Substitutions in a nanobody against an Ignatzschineria DUF3221 protein

A loop tyrosine, surrounded by residues from several parts of the binder, was the most distinctive feature of the site. It belonged to the target, a DUF3221 domain-containing protein from Ignatzschineria, whose sequence here may cover only one domain. The binder was a 122-residue nanobody. All structures and outcomes were computed predictions, and none was tested by experiment.

Target sequence: MKKLMLIGSTLLLLAGCATGLEDGLGSYSGKGKVVSIVMNEEGNSEIDVETADKKHIPVIVSGEATVYPGQEVSIKRNSRGFGSVTAL

Starting nanobody: EVQLVESGGGLVQPGGSLRLSCAASGFTISTYMMAWYRQAPGKGRELVAGITRRGKTNYADSVKGRFTISRDNAKNTLYLQMNSLRPEDTAVYYCAAFDLSRRSGGESTPYWGQGTLVTVSS

The predicted pose of the binder on its target:
């Protein structure tokens, strides 16, 4: 459970937390560009995606990420942040 | 000191082949998500191929079937075999390593090599 560091991104958190993200963003579907990837203690990937309007949308995907920083992607996440990130 | 050193670039005719190498020092590539990116003159840097810590590979559509990424963990070296080269493959090719841990403040910090020039021209 790593605390958010205010680094100018709203990237989150969470590690060790099996309940997902509590970031207030709710469910989301859209497109963006991959900014960063972190593998959490559960063995899932937390992917930060920047939308065209410069919002940062975190998505938790199962297992290893198969997308890379700089890739354009389609994302879908539920209210707890779990979802999918697919290269366009 | 962390270093990625690319080699194997050069001038080649269309249809030719090159094998790029990226020798890593100061860290162990087997624990990193590794990739090749390229940057053509006047363009941004784009992903070419990636290989995950567990060995799963991904390729840009433009190189699929022609390029093969691989690594040799014992030599701490990443490779890119480039076949059926085309003029549009002309670029500086960069090796990248992504640390997926939270140790650097919750975001991955990539390491980059200096690049190796590949020119595909008659």
């Amino acid at each position: 459970m790593k605390k958010l560091m205010l680094i100018g991104s709203t990237l989150l958190l969470l590690a060790g937390c099996a309940t997902g993200l509590e970031d207030g963003l709710g469910s989301y579907s859209g497109k963006g560009k991959v900014v960063s990837i972190v593998m959490n203690e559960e063995g899932n990937s937390e992917i930060d995606v920047e939308t065209a309007d410069k919002k940062h949308i975190p998505v938790i995907v199962s297992g290893e990420a198969t997308v890379y920083p700089g890739q354009e992607v389609s994302i879908k996440r539920n209210s707890r942040g779990f979802g999918s990130v697919t290269a366009l | 000191e962390v270093q990625l050193v690319e080699s194997g670039g050069g001038l080649v005719q269309p249809g030719g082949s090159l094998r790029l190498s990226c020798a890593a020092s100061g860290f162990t590539i087997s624990t990193y998500m590794m990739a090749w990116y390229r940057q053509a003159p006047g363009k941004g840097r784009e992903l070419v191929a990636g290989i995950t810590r567990r060995g799963k590979t991904n390729y840009a559509d433009s190189v699929k079937g022609r390029f093969t990424i691989s690594r040799d963990n014992a030599k701490n070296t990443l490779y890119l075999q480039m076949n059926s080269l085309r003029p549009e493959d002309t670029a500086v090719y960069y090796c990248a390593a992504f640390d997926l841990s939270r140790r650097s403040g919750g975001e991955s910090t990539p390491y980059w090599g200096q690049g190796t020039l590949v020119t595909v021209s008659s």

Residues were numbered sequentially along each chain, without an antibody numbering scheme. In the starting model, binder M33, A35, L47 and N58 enclosed that tyrosine, target Y68, and the backbone of binder I51 hydrogen-bonded to it. The binder's CDR2 loop also met target E64 and T66, while CDR3 reached target P69 and the strand residues I37, V38, M39 and E46.

1. Benchmarked against the starting design, the I51V and F98P variant ranked far lower for predicted binding. Binder I51 had offered its backbone to target Y68, and binder F98 had rested on target P69. The variant could not be placed reliably on the target. Proline may have distorted CDR3 as well as removing an aromatic ring, but the two substitutions were not separated.

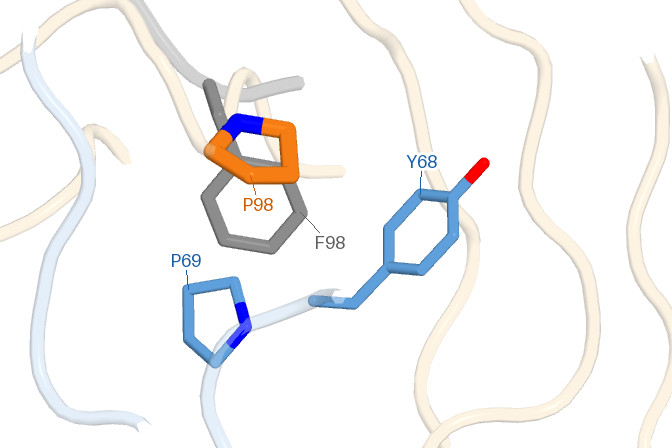
Binder F98P near target Y68 and P69, with the old side chain gray, the new one orange and target residues blue. Each close-up shows one of several predicted models, with close polar atoms joined by dashes; the description keeps to bonds found in a majority of the models.

2. The predicted outcome of M33H with K56R for engagement of the target was a large loss relative to the starting design. Binder M33, in CDR1, had spanned target I37 and Y68, while K56, in CDR2, had leaned on target T66. No dependable complex emerged. A rigid, polar histidine may have suited that hydrophobic surface poorly, although K56R could have contributed.

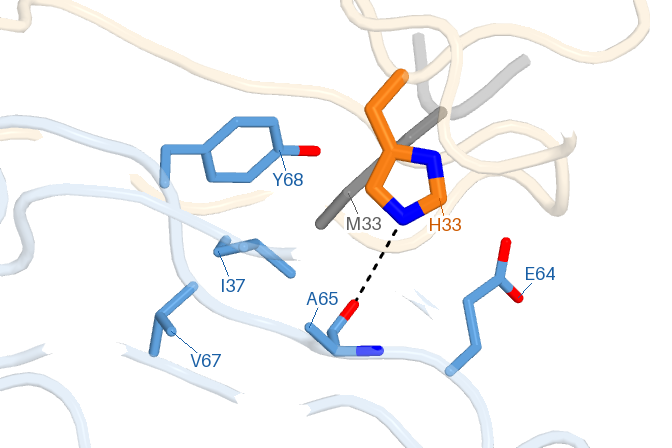
Binder M33H with target I37, E64, A65, V67 and Y68.

3. One change was made to the starting binder: M33L. The predicted outcome for binding was a decline. Leucine kept the contact with target Y68 but no longer reached target I37. Hydrophobic character alone seemed insufficient here, and methionine's longer, unbranched chain probably let it cover both residues.

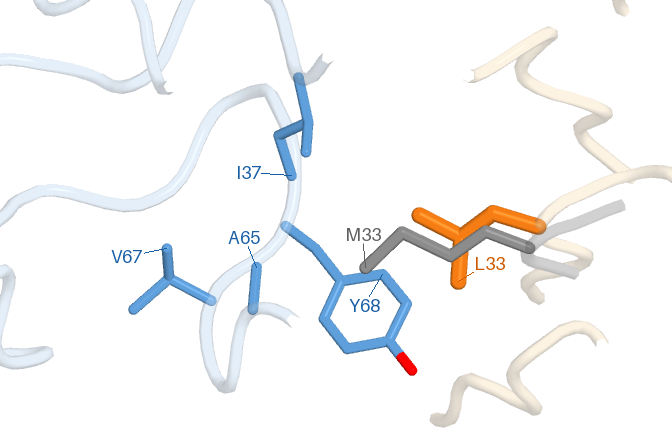
Binder M33L with target I37, A65, V67 and Y68.

4. The P110E variant of the binder was predicted to engage the target more strongly than the starting design did. Neither proline nor glutamate at this CDR3 position made a lasting target contact, so the contacts did not explain the gain. An effect on the loop's shape was possible. P110E was carried forward in the best design so far.

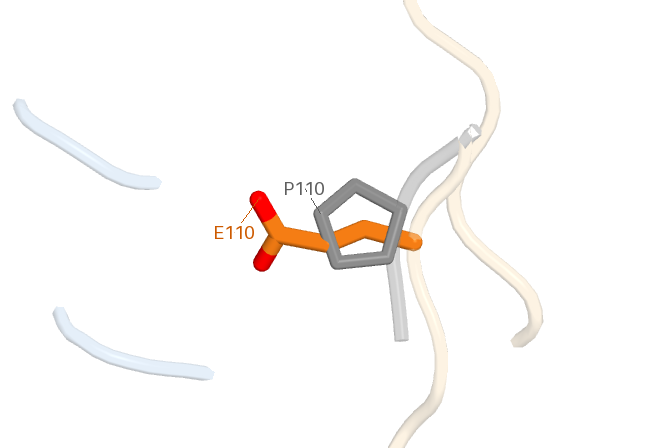
Binder P110E, with no target residue near enough to be drawn.

5. Versus the best design so far, M34L with G50L was predicted to bind far worse. Binder M34 in CDR1 and G50 in CDR2 had each only grazed target Y68, and the variant had no trustworthy placement. Putting leucine where glycine had left open space may have crowded the tyrosine, though this pair did not isolate either substitution.

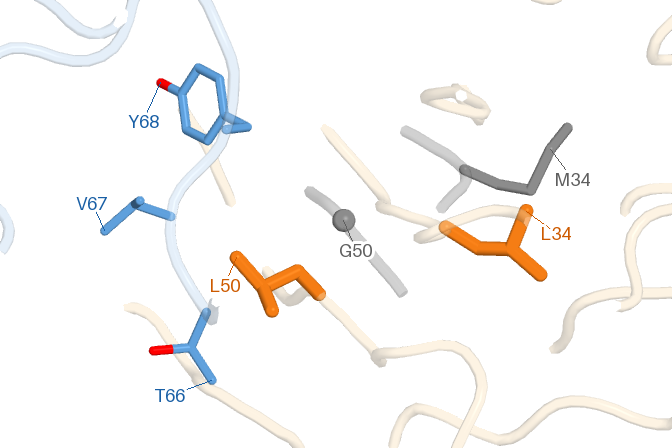
Binder G50L and M34L with target T66, V67 and Y68.

6. Benchmarked against the best design so far, the R53E and R102W variant ranked far lower for predicted binding. The backbone of binder R53 had hydrogen-bonded to target E64, and binder R102 had lain against target V38 while forming a salt bridge with target E46. The new complex was too uncertain to read. Both substitutions removed positive charge near target glutamates, and R53E added a negative one, so either could have been responsible.

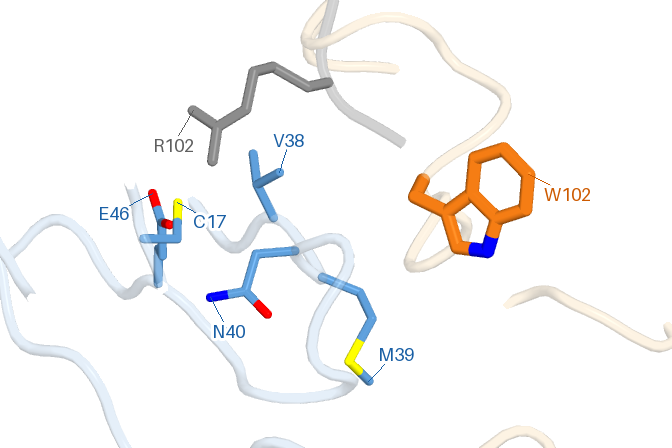
Binder R102W laid onto the earlier design's pose, with target residues including V38, M39 and E46.

7. The computed outcome of R53H with R54Q for engagement of the target was a loss against the best design so far. Both CDR2 arginines had made backbone hydrogen bonds to target E64. Binder H53 still hydrogen-bonded to that glutamate, but Q54 merely rested against it. A looser hold on the carboxylate was a plausible cause, though neither substitution was tested alone.

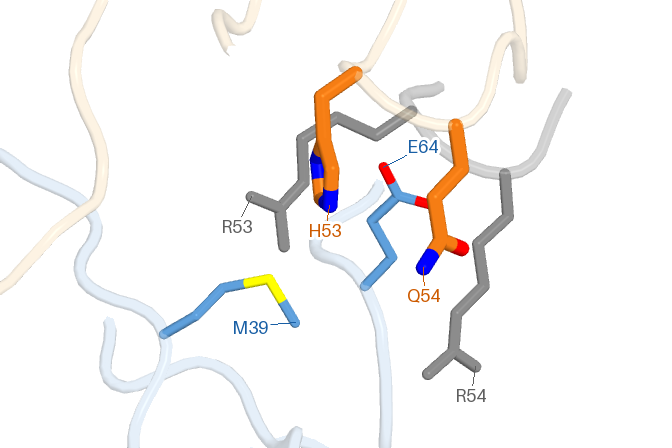
Binder R53H and R54Q with target M39 and E64.

8. One change was made to the best design so far: S101Y. The predicted outcome for binding was a steep decline. Binder S101, in CDR3, had only brushed target V38, and with tyrosine there the binder found no well-defined position. The large ring may not have fitted where the loop ran alongside the target strand.

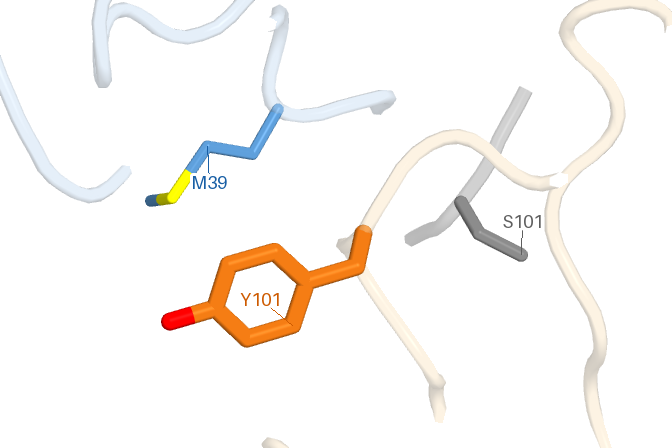
Binder S101Y beside target M39.

9. The F98Y variant was predicted to engage the target less strongly than the best design so far did. Tyrosine sat against target P69 as phenylalanine had, but binder N58 lost its contact with target Y68. The added hydroxyl may have disturbed the fit around the target loop without gaining a partner of its own.

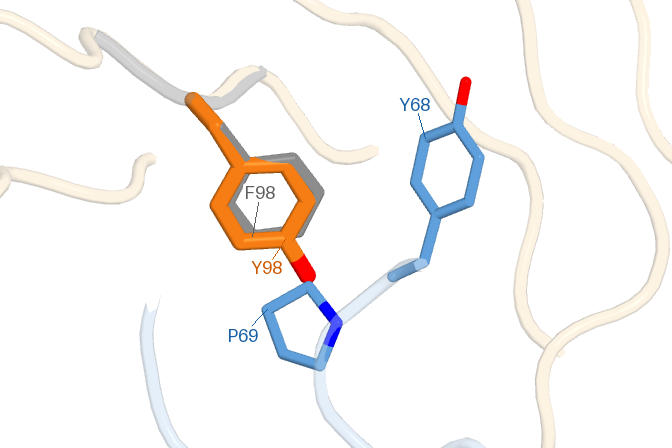
Binder F98Y near target Y68 and P69, with the old binder laid onto the new pose.

10. Versus the best design so far, F98M was predicted to bind far worse. The ring of binder F98 had covered target P69, whereas methionine yielded no credible arrangement of the two proteins. Aromatic faces stack well on proline, and a flexible chain probably could not supply the same flat surface.

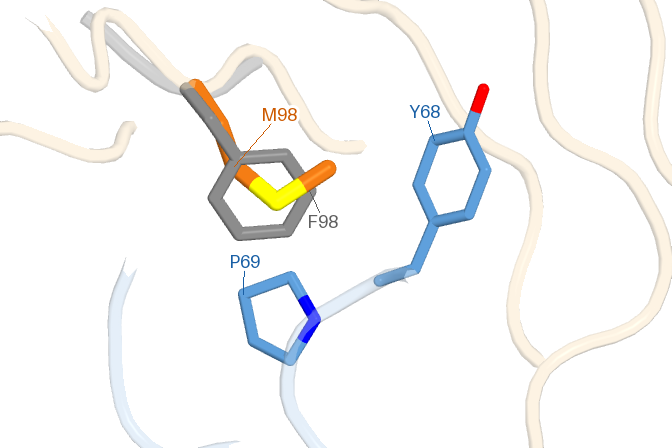
Binder F98M laid onto the earlier design's pose, near target Y68 and P69.

11. Benchmarked against the best design so far, the R54S variant ranked higher for predicted binding. Binder R54 had lain against target E64 and hydrogen-bonded to it through the backbone, without forming a salt bridge. Serine kept the backbone bond and added one from its side chain. A short hydroxyl donor apparently suited this carboxylate better than a long, positively charged chain. R54S was carried forward.

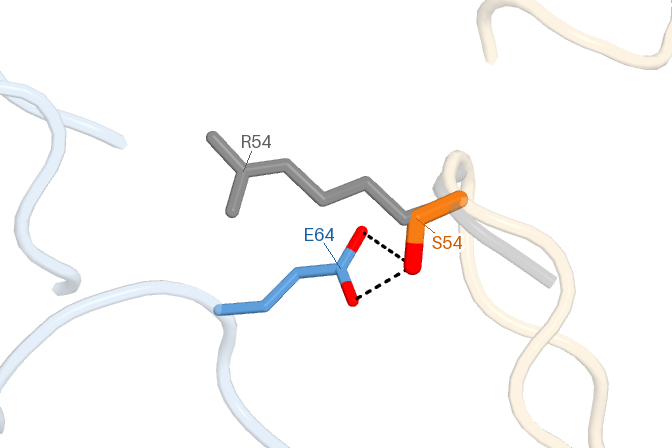
Binder R54S beside target E64.

12. The predicted outcome of S54D for engagement of the target was a large loss against the best design so far. The hydrogen bonds from binder S54 to target E64 gave way to two negative charges close together, which probably repelled each other. Binder T52 also lost its hydrogen bond to E64, and binder M33 its contact with target A65. A new salt bridge from binder R53 to E64 and a hydrogen bond from binder N58 to the target T66 backbone did not compensate.

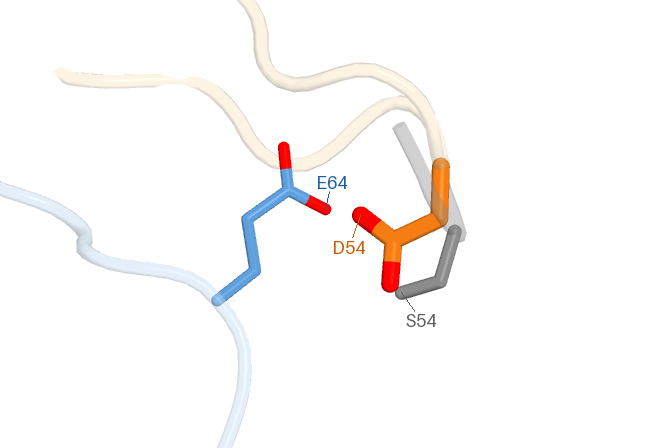
Binder S54D beside target E64.

13. One change was made to the best design so far, which now carried S54: F98Y. Predicted binding was about unchanged. As in variant 9, the ring stayed on target P69 and binder N58 lost contact with target Y68. The contacts did not explain why this was tolerated here and costly earlier. Tyrosine brought no advantage in either setting, and F98 stayed.

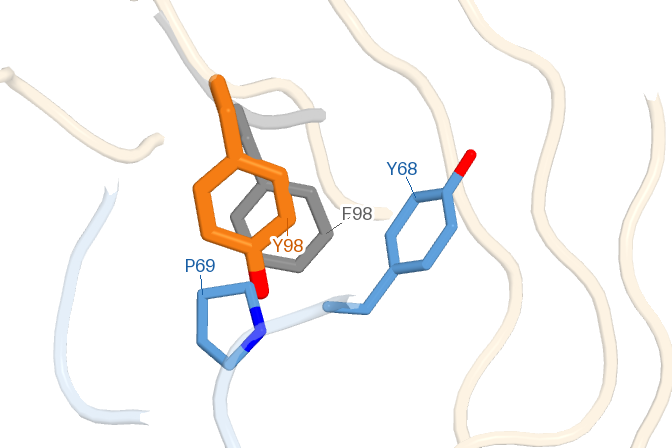
Binder F98Y with target Y68 and P69.

14. The L100V and E107D variant was predicted to engage the target more strongly than the best design so far did. Binder V100 preserved leucine's contact with target I37 and its backbone pairing with target M39, while D107 gave up a marginal contact with target V38. Elsewhere, binder F98 gained contact with target Y68, and binder R103 settled against V38 and took over the salt bridge to target E46 from binder R102. CDR3 seemed to have found a better fit, although neither substitution could be credited alone. Both were carried forward.

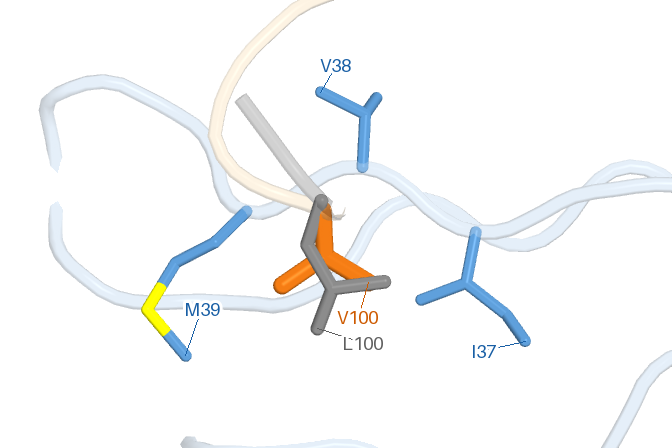
Binder L100V with target I37, V38 and M39.

15. Versus the best design so far, R53L with E110I was predicted to bind worse. Binder R53 had skimmed target M39 and E64, and leucine kept only the faint E64 contact. Binder position 110 exchanged a light touch on target V35 for firmer contact with target P69. However, binder R103 lost both target V38 and its salt bridge to E46, which may have outweighed the new hydrophobic contact.

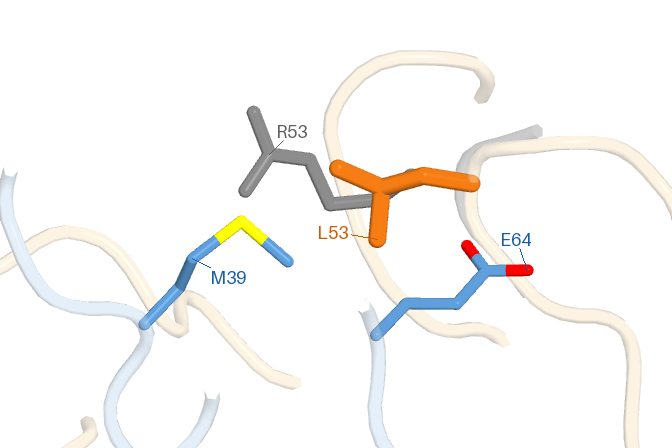
Binder R53L with target M39 and E64.

16. Benchmarked against the best design so far, the N58K and V100D variant ranked far lower for predicted binding. Binder K58 stayed against target Y68 and added hydrogen bonds to target Q71 and the T66 backbone. Binder D100 retained valine's contacts with target I37 and M39. Yet the binder shifted on the target, and its R103 left target V38 and E46. A carboxylate against hydrophobic I37 was a plausible cost, though the lysine could also have driven the shift.

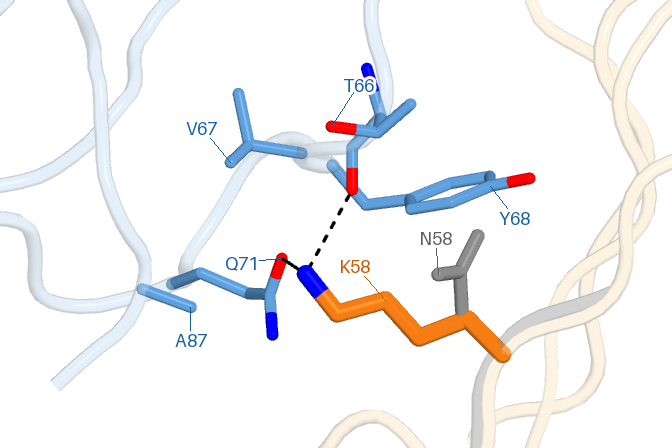
Binder N58K near target T66, Y68 and Q71, with the old binder laid onto the new pose.

17. The computed outcome of M34R for engagement of the target was a loss against the best design so far. This CDR1 position had only a glancing contact with target Y68 before and after, so the interface offered no explanation. The side chain here usually points into a nanobody's core, where a charge might have unsettled the fold.

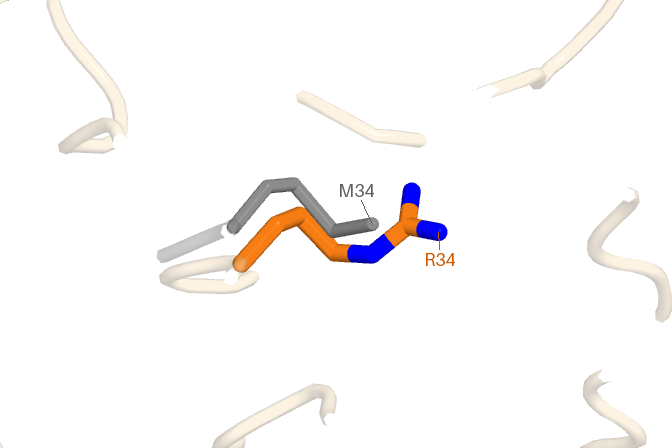
Binder M34R, with no target residue near enough to be drawn.

18. One change was made to the best design so far: G50A. The predicted outcome for binding was a steep decline. Binder G50 had made little contact with target Y68, yet adding a methyl group left no reliable complex. Together with variant 5, this suggested that glycine mattered for the room it left the tyrosine.

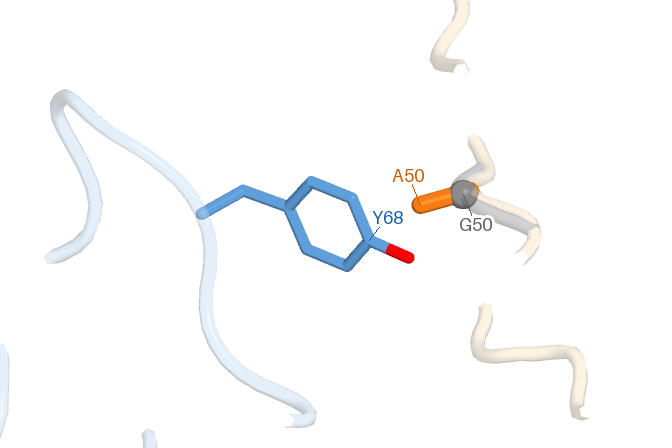
Binder G50A laid onto the earlier design's pose, beside target Y68.

19. The D99V and R102V variant was predicted to engage the target far less strongly than the best design so far did. In CDR3, position 99 lost a faint contact with target I37, and position 102 traded one with target V38 for backbone pairing with target M39. Binder N58 left target Y68 and hydrogen-bonded to the target T66 backbone, while binder R103 lost its salt bridge to target E46. Replacing both charged residues may have reshaped the loop, but their separate effects were unknown.

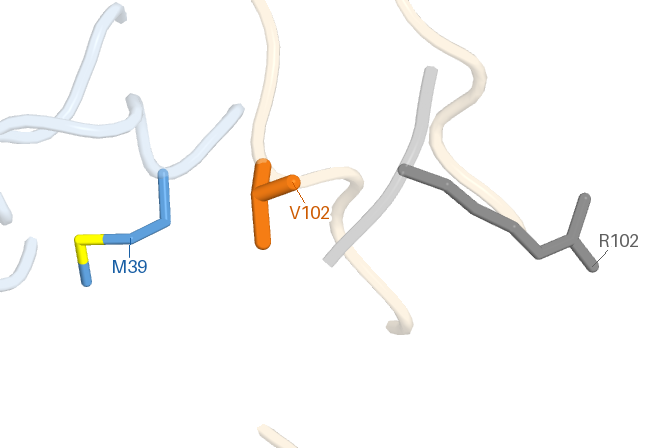
Binder R102V near target M39, with the old binder laid onto the new pose.

The best design overall was variant 14, which carried R54S, L100V, E107D and P110E. It was predicted to bind far better than the starting nanobody, and its interface was modelled with confidence.

Final nanobody: EVQLVESGGGLVQPGGSLRLSCAASGFTISTYMMAWYRQAPGKGRELVAGITRSGKTNYADSVKGRFTISRDNAKNTLYLQMNSLRPEDTAVYYCAAFDVSRRSGGDSTEYWGQGTLVTVSS

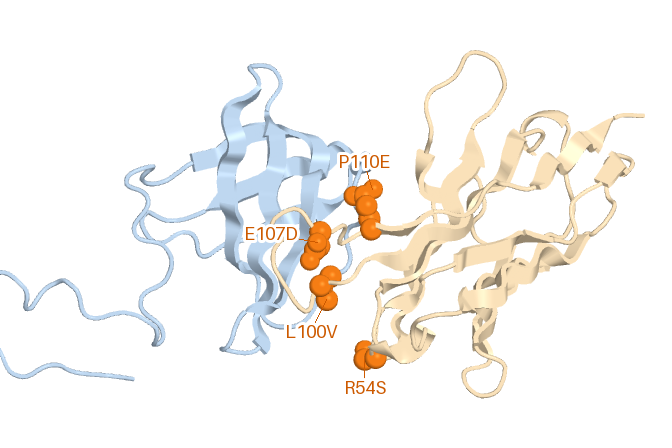
The whole final complex, with the target pale blue, the binder pale orange and side chains that differ from the start as orange spheres.

The predictions favored a close, largely hydrophobic enclosure for target Y68 and P69. Binder M33, A35, L47, N58 and F98 lined it, supported by hydrogen bonds from the binder I51 backbone to Y68 and from binder framework Y37 to the P69 backbone. The preferred binder side chains were methionine at 33, long enough to reach target I37 as well, none at 50, where even alanine was very costly, and an aromatic ring at 98, where phenylalanine matched or beat tyrosine.

At target E64, the predictions favored hydrogen-bond donors from CDR2, namely binder T52 and a small, neutral serine at 54. Along the target strands, they favored a compact hydrophobic residue at binder 100, touching target I37 and pairing its backbone with target M39, together with a CDR3 arginine, finally R103, that reached target V38 and E46. Glutamate was preferred to proline at binder 110, for reasons the contacts did not reveal.

The predictions disfavored a negative charge at binder 54, a bulky ring at 101 and arginine at 34. Variants that gained contacts elsewhere while losing the salt bridge to target E46 also ranked lower, so preserving the existing fit appeared to matter more than adding contacts.